# A minibinder against a Bacteroidales 4-fold beta flower domain-containing protein

Target sequence: MKKYRSFLFAVAVLGAGCSSDSSEPVVADPGQGQVTLYDAGKESVAYIDYPDDATIYLFDGEPVAFIRSEELVFSFNGRFLGWYRDGVLYDRTTYAVGARHDIVRGAINTAVTFPDKTKGVKRPKPLRPNVEDAVARPVLYDNWSEQTLTAFFEEGKK

Starting binder: SPSIPQLEAILARLRNDAIATVDGFMRRLAETGDDSPEAQNAFFARLAEFHRQIDAVMRRLAEARAQ

A model of the two together, with the target as the first chain:
Amino acid sequence: MKKYRSFLFAVAVLGAGCSSDSSEPVVADPGQGQVTLYDAGKESVAYIDYPDDATIYLFDGEPVAFIRSEELVFSFNGRFLGWYRDGVLYDRTTYAVGARHDIVRGAINTAVTFPDKTKGVKRPKPLRPNVEDAVARPVLYDNWSEQTLTAFFEEGKK
Amino acid sequence: SPSIPQLEAILARLRNDAIATVDGFMRRLAETGDDSPEAQNAFFARLAEFHRQIDAVMRRLAEARAQ
């Protein structure tokens, strides 16, 4: 084992923005507090507020989505937007659109510190729609989607 | 060989078709409750095919953009 590895480096080559199950354990999302979501450009875009029913807010305070069954992401229009798993947000093409700080920063260069954005006053969120929360997760891919994280949330308003 | 704009158009079409597939599955699930293994496996197979096609186009785009 020790002679052949640094297989952690081989895993890092395979996936940007997400851990694989053949490397270090994936750090589960704590399901508590606020978790910032970063885009492929390493900019903070939104945050998950777990105490507030796992609502996703933009930093200006606009509620844009919520998480159901710890994994399924819906807009307040009831539109299914994608999956959230192990700190990575995936769009409906099953590619990554966002990730929490340790995923984005841990890929190749962890020395960069991004400035924290100031969270604005939360705007009132709409009544949560009834949504279907069955079940099955497809294969999800850790390559970055061509869709930006901002566009992902805008798609939920249609 | 296709140009960058042509590859971008193909990618956009593939993305829209994958999105429509997910939307269709979620709508049918909401309307019928059909979460059977057969329905789910058909859904997974369609998404895996879109992934294969999208990945191929993205590789060609990366090559074209590097020229």
């Amino acid at each position: 084992m020790k002679k052949y590895r640094s297989f952690l480096f081989a895993v890092a080559v395979l996936g940007a923005g997400c851990s694989s199950d053949s490397s270090e354990p994936v750090v589960a999302d704590p399901g508590q507090g606020q978790v910032t979501l970063y885009d492929a450009g390493k900019e903070s875009v939104a945050y998950i507020d777990y105490p507030d029913d796992a609502t996703i807010y933009l930093f200006d305070g606009e509620p844009v989505a919520f998480i159901r069954s710890e994994e399924l992401v819906f807009s307040f229009n009831g539109r299914f937007l994608g999956w959230y798993r192990d700190g990575v947000l995936y769009d409906r093409t099953t590619y990554a659109v966002g990730a929490r700080h340790d995923i984005v920063r841990g890929a190749i260069n962890t020395a960069v510190t991004f400035p924290d954005k100031t969270k604005g006053v939360k705007r009132p969120k709409p009544l949560r729609p009834n949504v279907e929360d069955a079940v099955a997760r497809p294969v999800l891919y850790d390559n970055w989607s061509e869709q930006t994280l901002t566009a992902f949330f805008e798609e939920g308003k249609k | 060989s296709p140009s960058i704009p042509q590859l971008e158009a193909i990618l956009a079409r593939l993305r829209n078709d994958a999105i429509a597939t997910v939307d269709g599955f979620m709508r049918r699930l909401a309307e019928t409750g059909d979460d059977s293994p057969e329905a789910q496996n058909a859904f997974f197979a369609r998404l895996a095919e879109f992934h294969r096609q999208i990945d191929a186009v993205m590789r060609r785009l990366a090559e074209a953009r590097a020229q």

Every structure and binding outcome here came from prediction, not measurement.

## The target's V139 loop and Y95 strand

The first variant combined the binder edits F25→H and F44→N, and predicted binding improved greatly. On helix 1, H25 reached target A136, whereas F25 had lacked a steady partner. On helix 2, F44 had lain across target loop residues A136, R137 and P138, while the smaller N44 met V139. The binder shifted, losing some helix 1 packing as its H51 gained hydrogen bonds to target T94 and, through backbone, Y95. Removing the bulky ring at 44 may have allowed this reseating, though neither edit was tested alone. This variant became the incumbent.

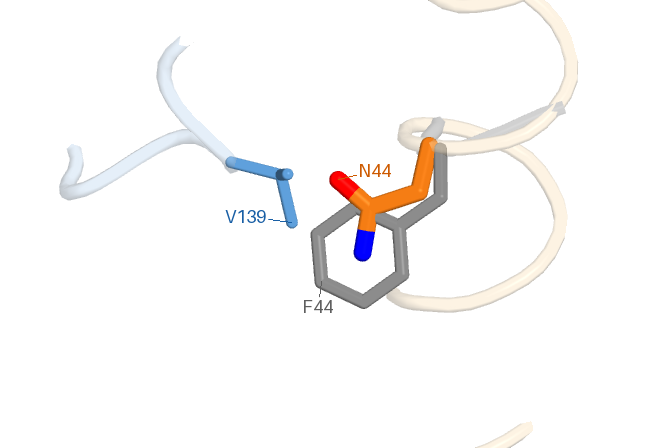
F44→N beside target V139, with the old binder laid onto the new pose, the old side chain gray, the new one orange and target residues blue. Dashes in these pictures mark polar contacts in a single prediction; a bond that most other predictions lack is treated as absent in the text.

L11→I with D55→V reduced predicted binding. Binder L11 had touched target E146, and binder D55 had hydrogen-bonded to target Y95, Y141 and N143. Neither replacement held a contact, and the pose moved, costing binder H51 its new bonds. Valine's side chain cannot hydrogen-bond, which plausibly explained part of the loss.

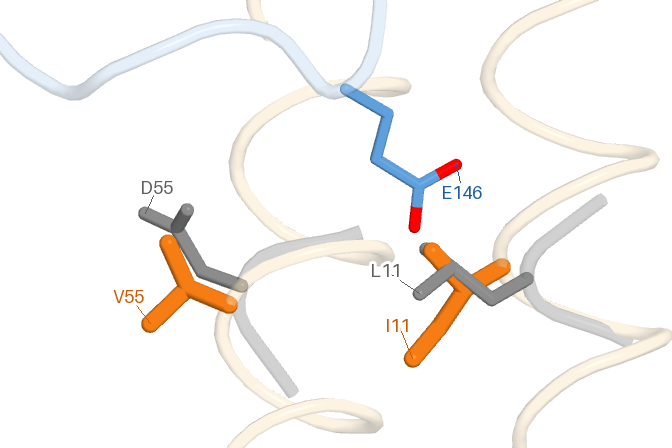
D55→V and L11→I with target E146, the old binder laid onto the new pose.

Together, M26→W, H51→L and D55→I were predicted to be strongly deleterious. The variant could not be placed reliably, leaving only the old contacts as clues. Binder M26 had rested against target V135 and A136, where tryptophan may have been too large, and the other edits removed the polar groups facing target Y95.

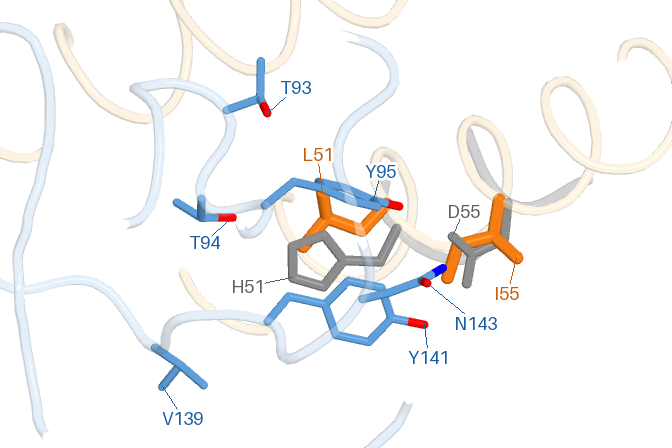
H51→L and D55→I overlaid on the incumbent's pose, near target T94, Y95, Y141 and N143.

Predicted binding fell sharply with V22→I and I54→M. Binder position 22 still touched target W83, and position 54 still touched target Y95, so the contacts did not explain why such conservative edits fared so poorly.

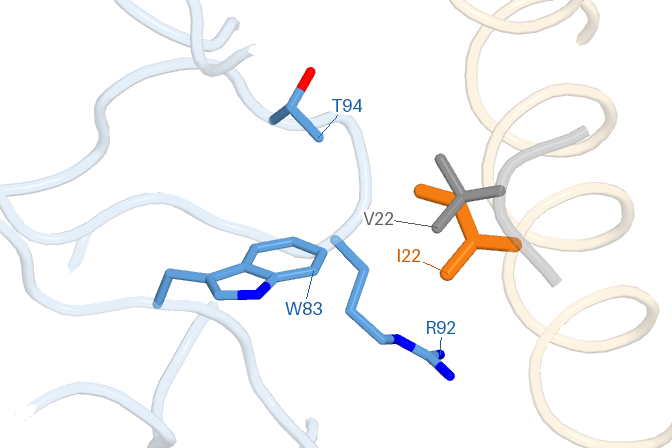
V22→I among target W83, R92 and T94.

M58→S plus R65→I also greatly reduced predicted binding. Near the end of helix 2, M58 had leaned on target Y95 and E146, whereas serine only grazed E146. Isoleucine at 65 gave up a salt bridge to that same glutamate, and binder D55 lost its hold on target Y141. Any of these losses could have mattered.

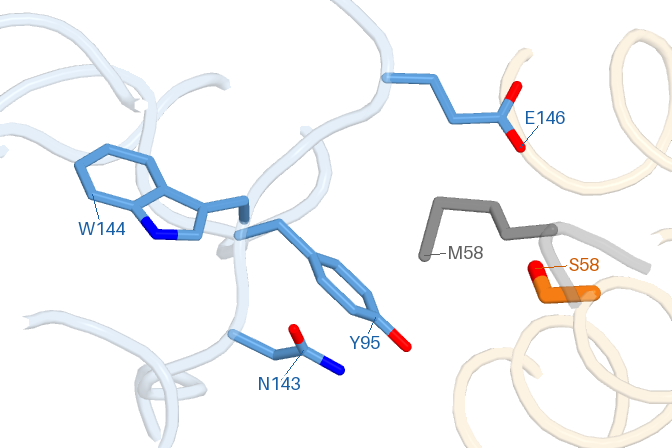
M58→S with target Y95, N143, W144 and E146.

The combination of D23→L, Q40→Y and H51→R improved predicted binding. Binder R51 kept histidine's contacts with target T94, Y95 and Y141 and added a hydrogen bond to the backbone of target V139. Binder Y40 bonded to the backbone of target R137, where glutamine had made no lasting contact, while binder L23 only brushed target F80 and R92. Longer hydrogen-bond donors probably suited the loop's exposed backbone. All three edits passed into the new incumbent.

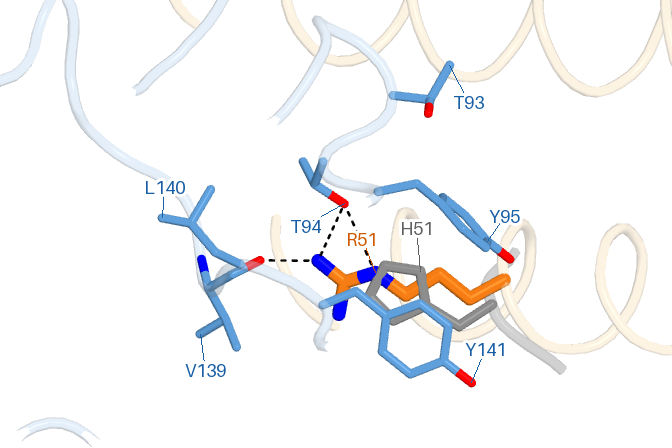
H51→R with target T94, Y95, V139 and Y141.

## The target's D91 to Y95 stretch

On its own, I19→Q was predicted to be strongly deleterious. This helix 1 isoleucine had sat against target R92 and T93, and with glutamine no dependable pose emerged. Arginine and threonine have nonpolar carbons as well as polar groups, and these apparently needed a hydrophobic partner.

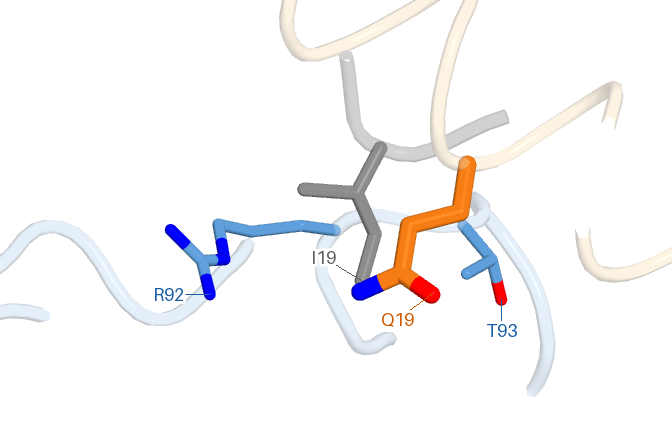
I19→Q beside target R92 and T93.

A18→E with L29→I greatly reduced predicted binding and left the binder's placement uncertain. Binder A18 had fitted against target T93, while binder L29 had only skimmed target A136. Forcing a larger, charged side chain into alanine's space seemed the likelier cause, but the pair was not separated.

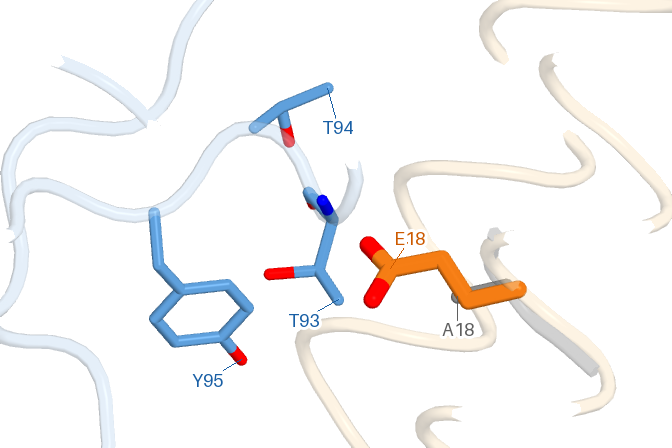
A18→E overlaid on the incumbent's pose, near target T93, T94 and Y95.

The single edit R15→S brought a large drop in predicted binding. Binder R15 had formed a salt bridge with target D91, lain against T93 and hydrogen-bonded to S145. Short, uncharged serine presumably could not bridge those target loops, and the complex was no longer modelled with confidence.

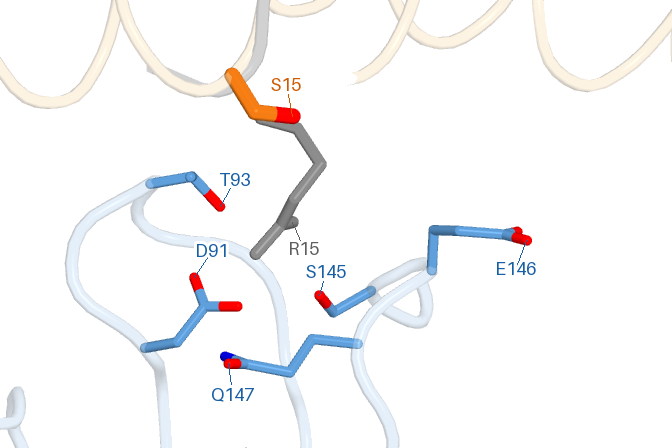
R15→S overlaid on the incumbent's pose, near target D91, T93 and S145.

A variant carrying N44→W, I54→V and R65→H had much lower predicted binding, with no trustworthy pose. In the incumbent, N44 hydrogen-bonded to the backbone of target V139, a close approach that tryptophan might have blocked. Valine offered target Y95 less surface than isoleucine, while binder R65 had no steady contact to lose at this stage.

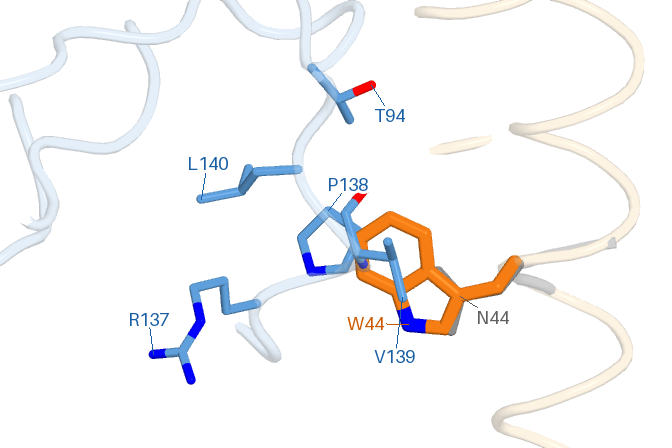
N44→W overlaid on the incumbent's pose, near target R137, P138, V139 and L140.

L23→V and L29→D were jointly predicted to be highly deleterious. Both binder leucines had touched the target only lightly, so their contacts did little to explain why the pose became uncertain. Valine and aspartate favor helices less than leucine does, and may have destabilized helix 1.

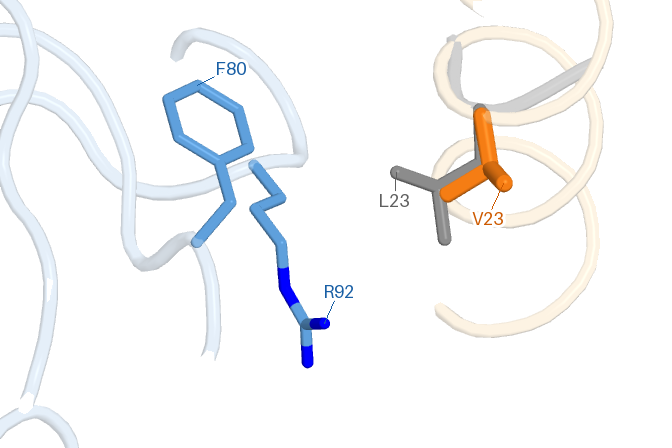
L23→V overlaid on the incumbent's pose, near target F80 and R92.

R51→L alone cut predicted binding steeply, and no convincing complex remained. The binder's arginine had linked target strand residues T94 and Y95 to loop residues V139 and Y141. Leucine lacked both its reach and its polar tip, suggesting that leucine here could also have sufficed to undermine the earlier variant containing H51→L.

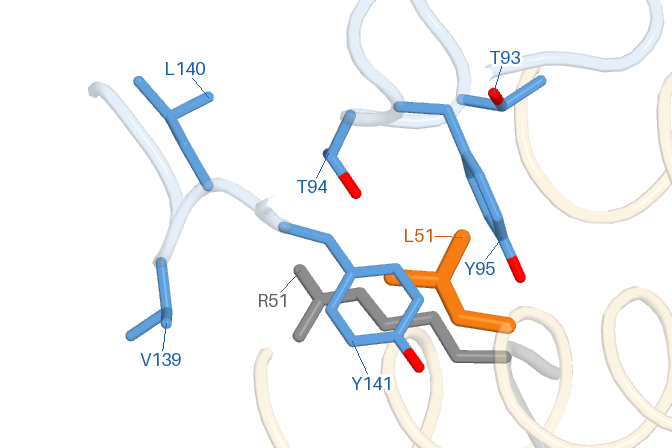
R51→L overlaid on the incumbent's pose, near target T94, Y95, V139 and Y141.

With R15→H, I19→Y and V22→M, predicted binding was again greatly reduced and the pose unresolved. These edits altered the face of helix 1 that met target W83 and D91 to T93. Histidine was probably a poor substitute in the D91 salt bridge, and the larger residues at 19 and 22 may have crowded the surface.

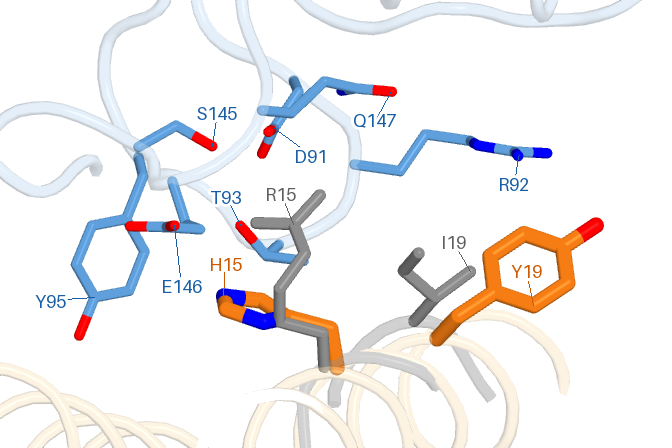
R15→H and I19→Y overlaid on the incumbent's pose, near target D91, R92, T93 and S145.

## Helix 1 beside target R92 and A136

L23→Y with M58→S was predicted to be roughly neutral, and the incumbent stayed. Binder Y23 lay against target R92 and hydrogen-bonded to it, but binder M26 lost target F80. Serine at 58 kept only a faint touch on target E146, although methionine's contacts had also been light in this incumbent. A gain may have offset a loss, or both edits may have mattered little.

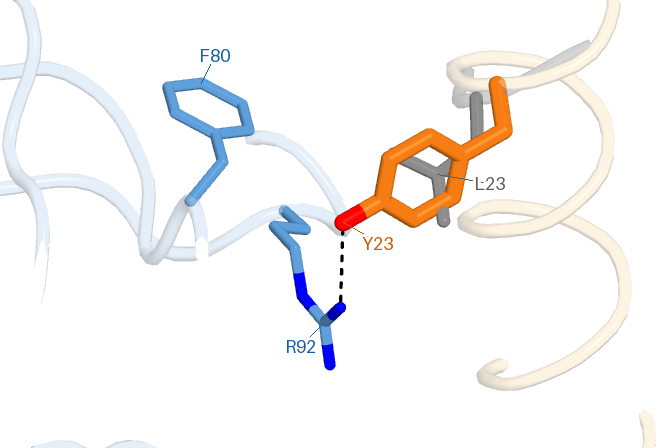
L23→Y beside target F80 and R92.

H25→F, which restored the starting residue, improved predicted binding and was carried into a new incumbent. Histidine had only grazed target A136, whereas phenylalanine settled against it, a hydrophobic ring plausibly being the better partner for a methyl group. Binder M26 and F43 also gained contact with A136, and binder Y40 with target R137, though binder L47 lost target P138. In hindsight, the first variant's gain had probably come from F44→N.

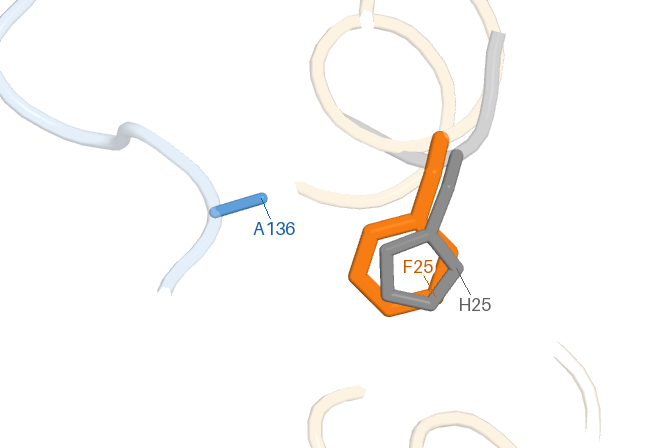
H25→F beside target A136.

## The two helices around target R92 and Y95

D55→F was predicted to be strongly deleterious. The binder's aspartate had hydrogen-bonded to target Y95, Y141 and N143, and its replacement left no reliable pose. A site lined with tyrosines might seem to invite another ring, but this one appeared to need a compact hydrogen-bond acceptor, consistent with the earlier valine and isoleucine variants.

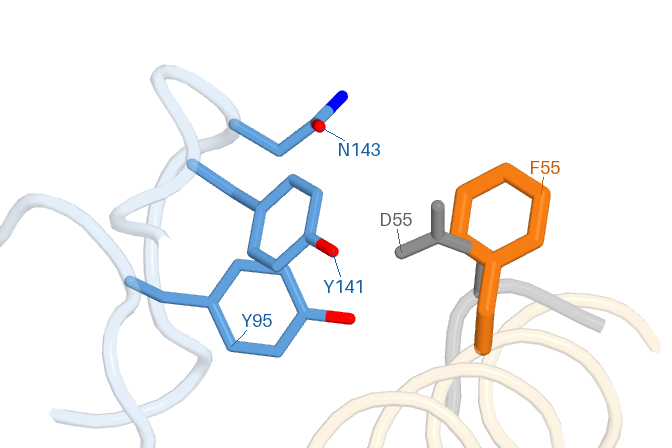
D55→F among target Y95, Y141 and N143.

I19→M reduced predicted binding. Methionine still met target R92 and T93, and binder A18 even gained contact with T93, so the contacts offered no explanation. Isoleucine's stiffer, branched shape may have fitted better, although the nonpolar methionine was tolerated more readily than glutamine had been.

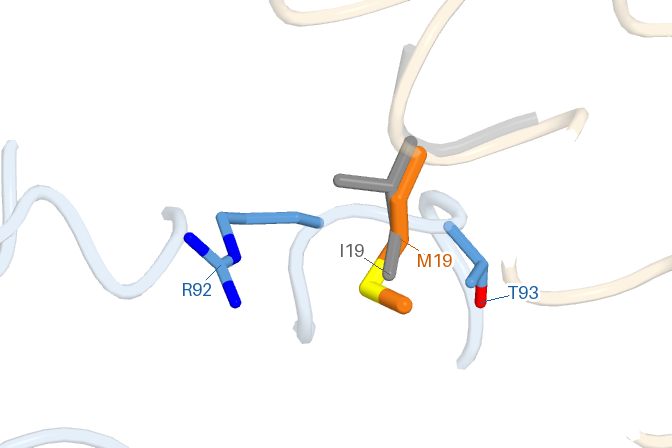
I19→M beside target R92 and T93.

Pairing G24→D with R51→K also lowered predicted binding. Binder position 24 had no steady target contact before or after, and lysine kept arginine's contacts with target T94, Y95, V139 and Y141. The cause therefore stayed open: arginine's broad, flat tip may have bonded better, or the aspartate may have carried its own cost.

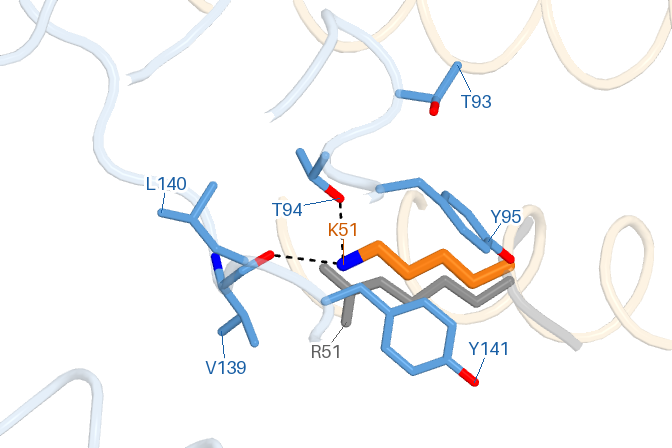
R51→K with target T94, Y95, V139 and Y141, the old binder laid onto the new pose.

L23→E with I54→W greatly reduced predicted binding, and the binder could not be positioned with confidence. Its L23 had lightly touched target R92, and its I54 had rested on target Y95. Since earlier incumbents had accommodated an acidic residue at 23, crowding of Y95 by tryptophan was the more plausible cause, though it was not isolated.

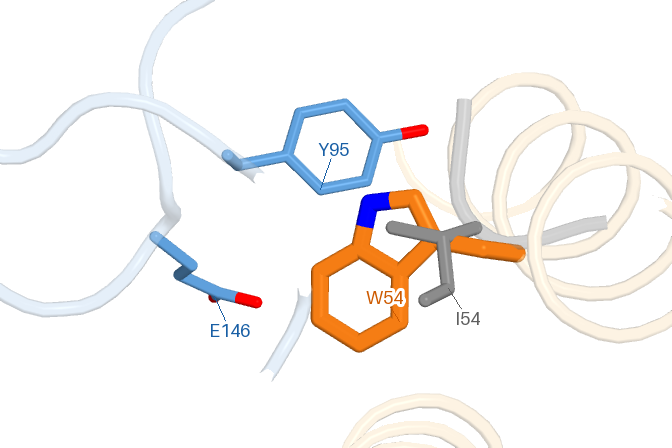
I54→W beside target Y95 and E146.

## The whole interface

The best design overall was the incumbent produced by H25→F. It differed from the start by D23→L, Q40→Y, F44→N and H51→R, and had a confidently modelled interface and greatly improved predicted binding.

Final binder: SPSIPQLEAILARLRNDAIATVLGFMRRLAETGDDSPEAYNAFNARLAEFRRQIDAVMRRLAEARAQ

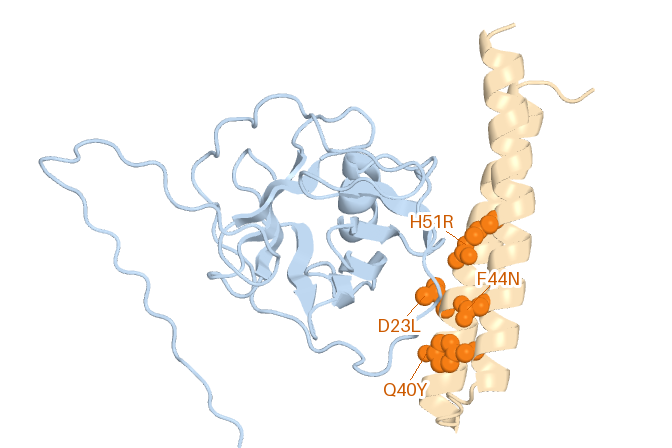
The final complex, with the target pale blue, the binder pale orange and side chains that differ from the start as orange spheres.

On helix 2, the predictions favored a polar center: arginine at 51 to link the target's T94 and Y95 with its V139 loop, and aspartate at 55 to bond with target Y95, Y141 and N143. Asparagine at 44 and tyrosine at 40 bonded to the loop's backbone, and isoleucine at 54 covered target Y95, although the evidence for these came from combined edits. Support for binder M58 and R65, near target E146, was less clear.

On helix 1, they favored arginine at 15 for target D91, isoleucine at 19 against target R92 and T93, and phenylalanine at 25 against target A136, with small residues retained at 18 and 22. They disfavored hydrophobic replacements at 51 or 55, a short side chain at 15 and a polar one at 19. More tentatively, they argued against charge at 18 and extra bulk at 22, 44 or 54.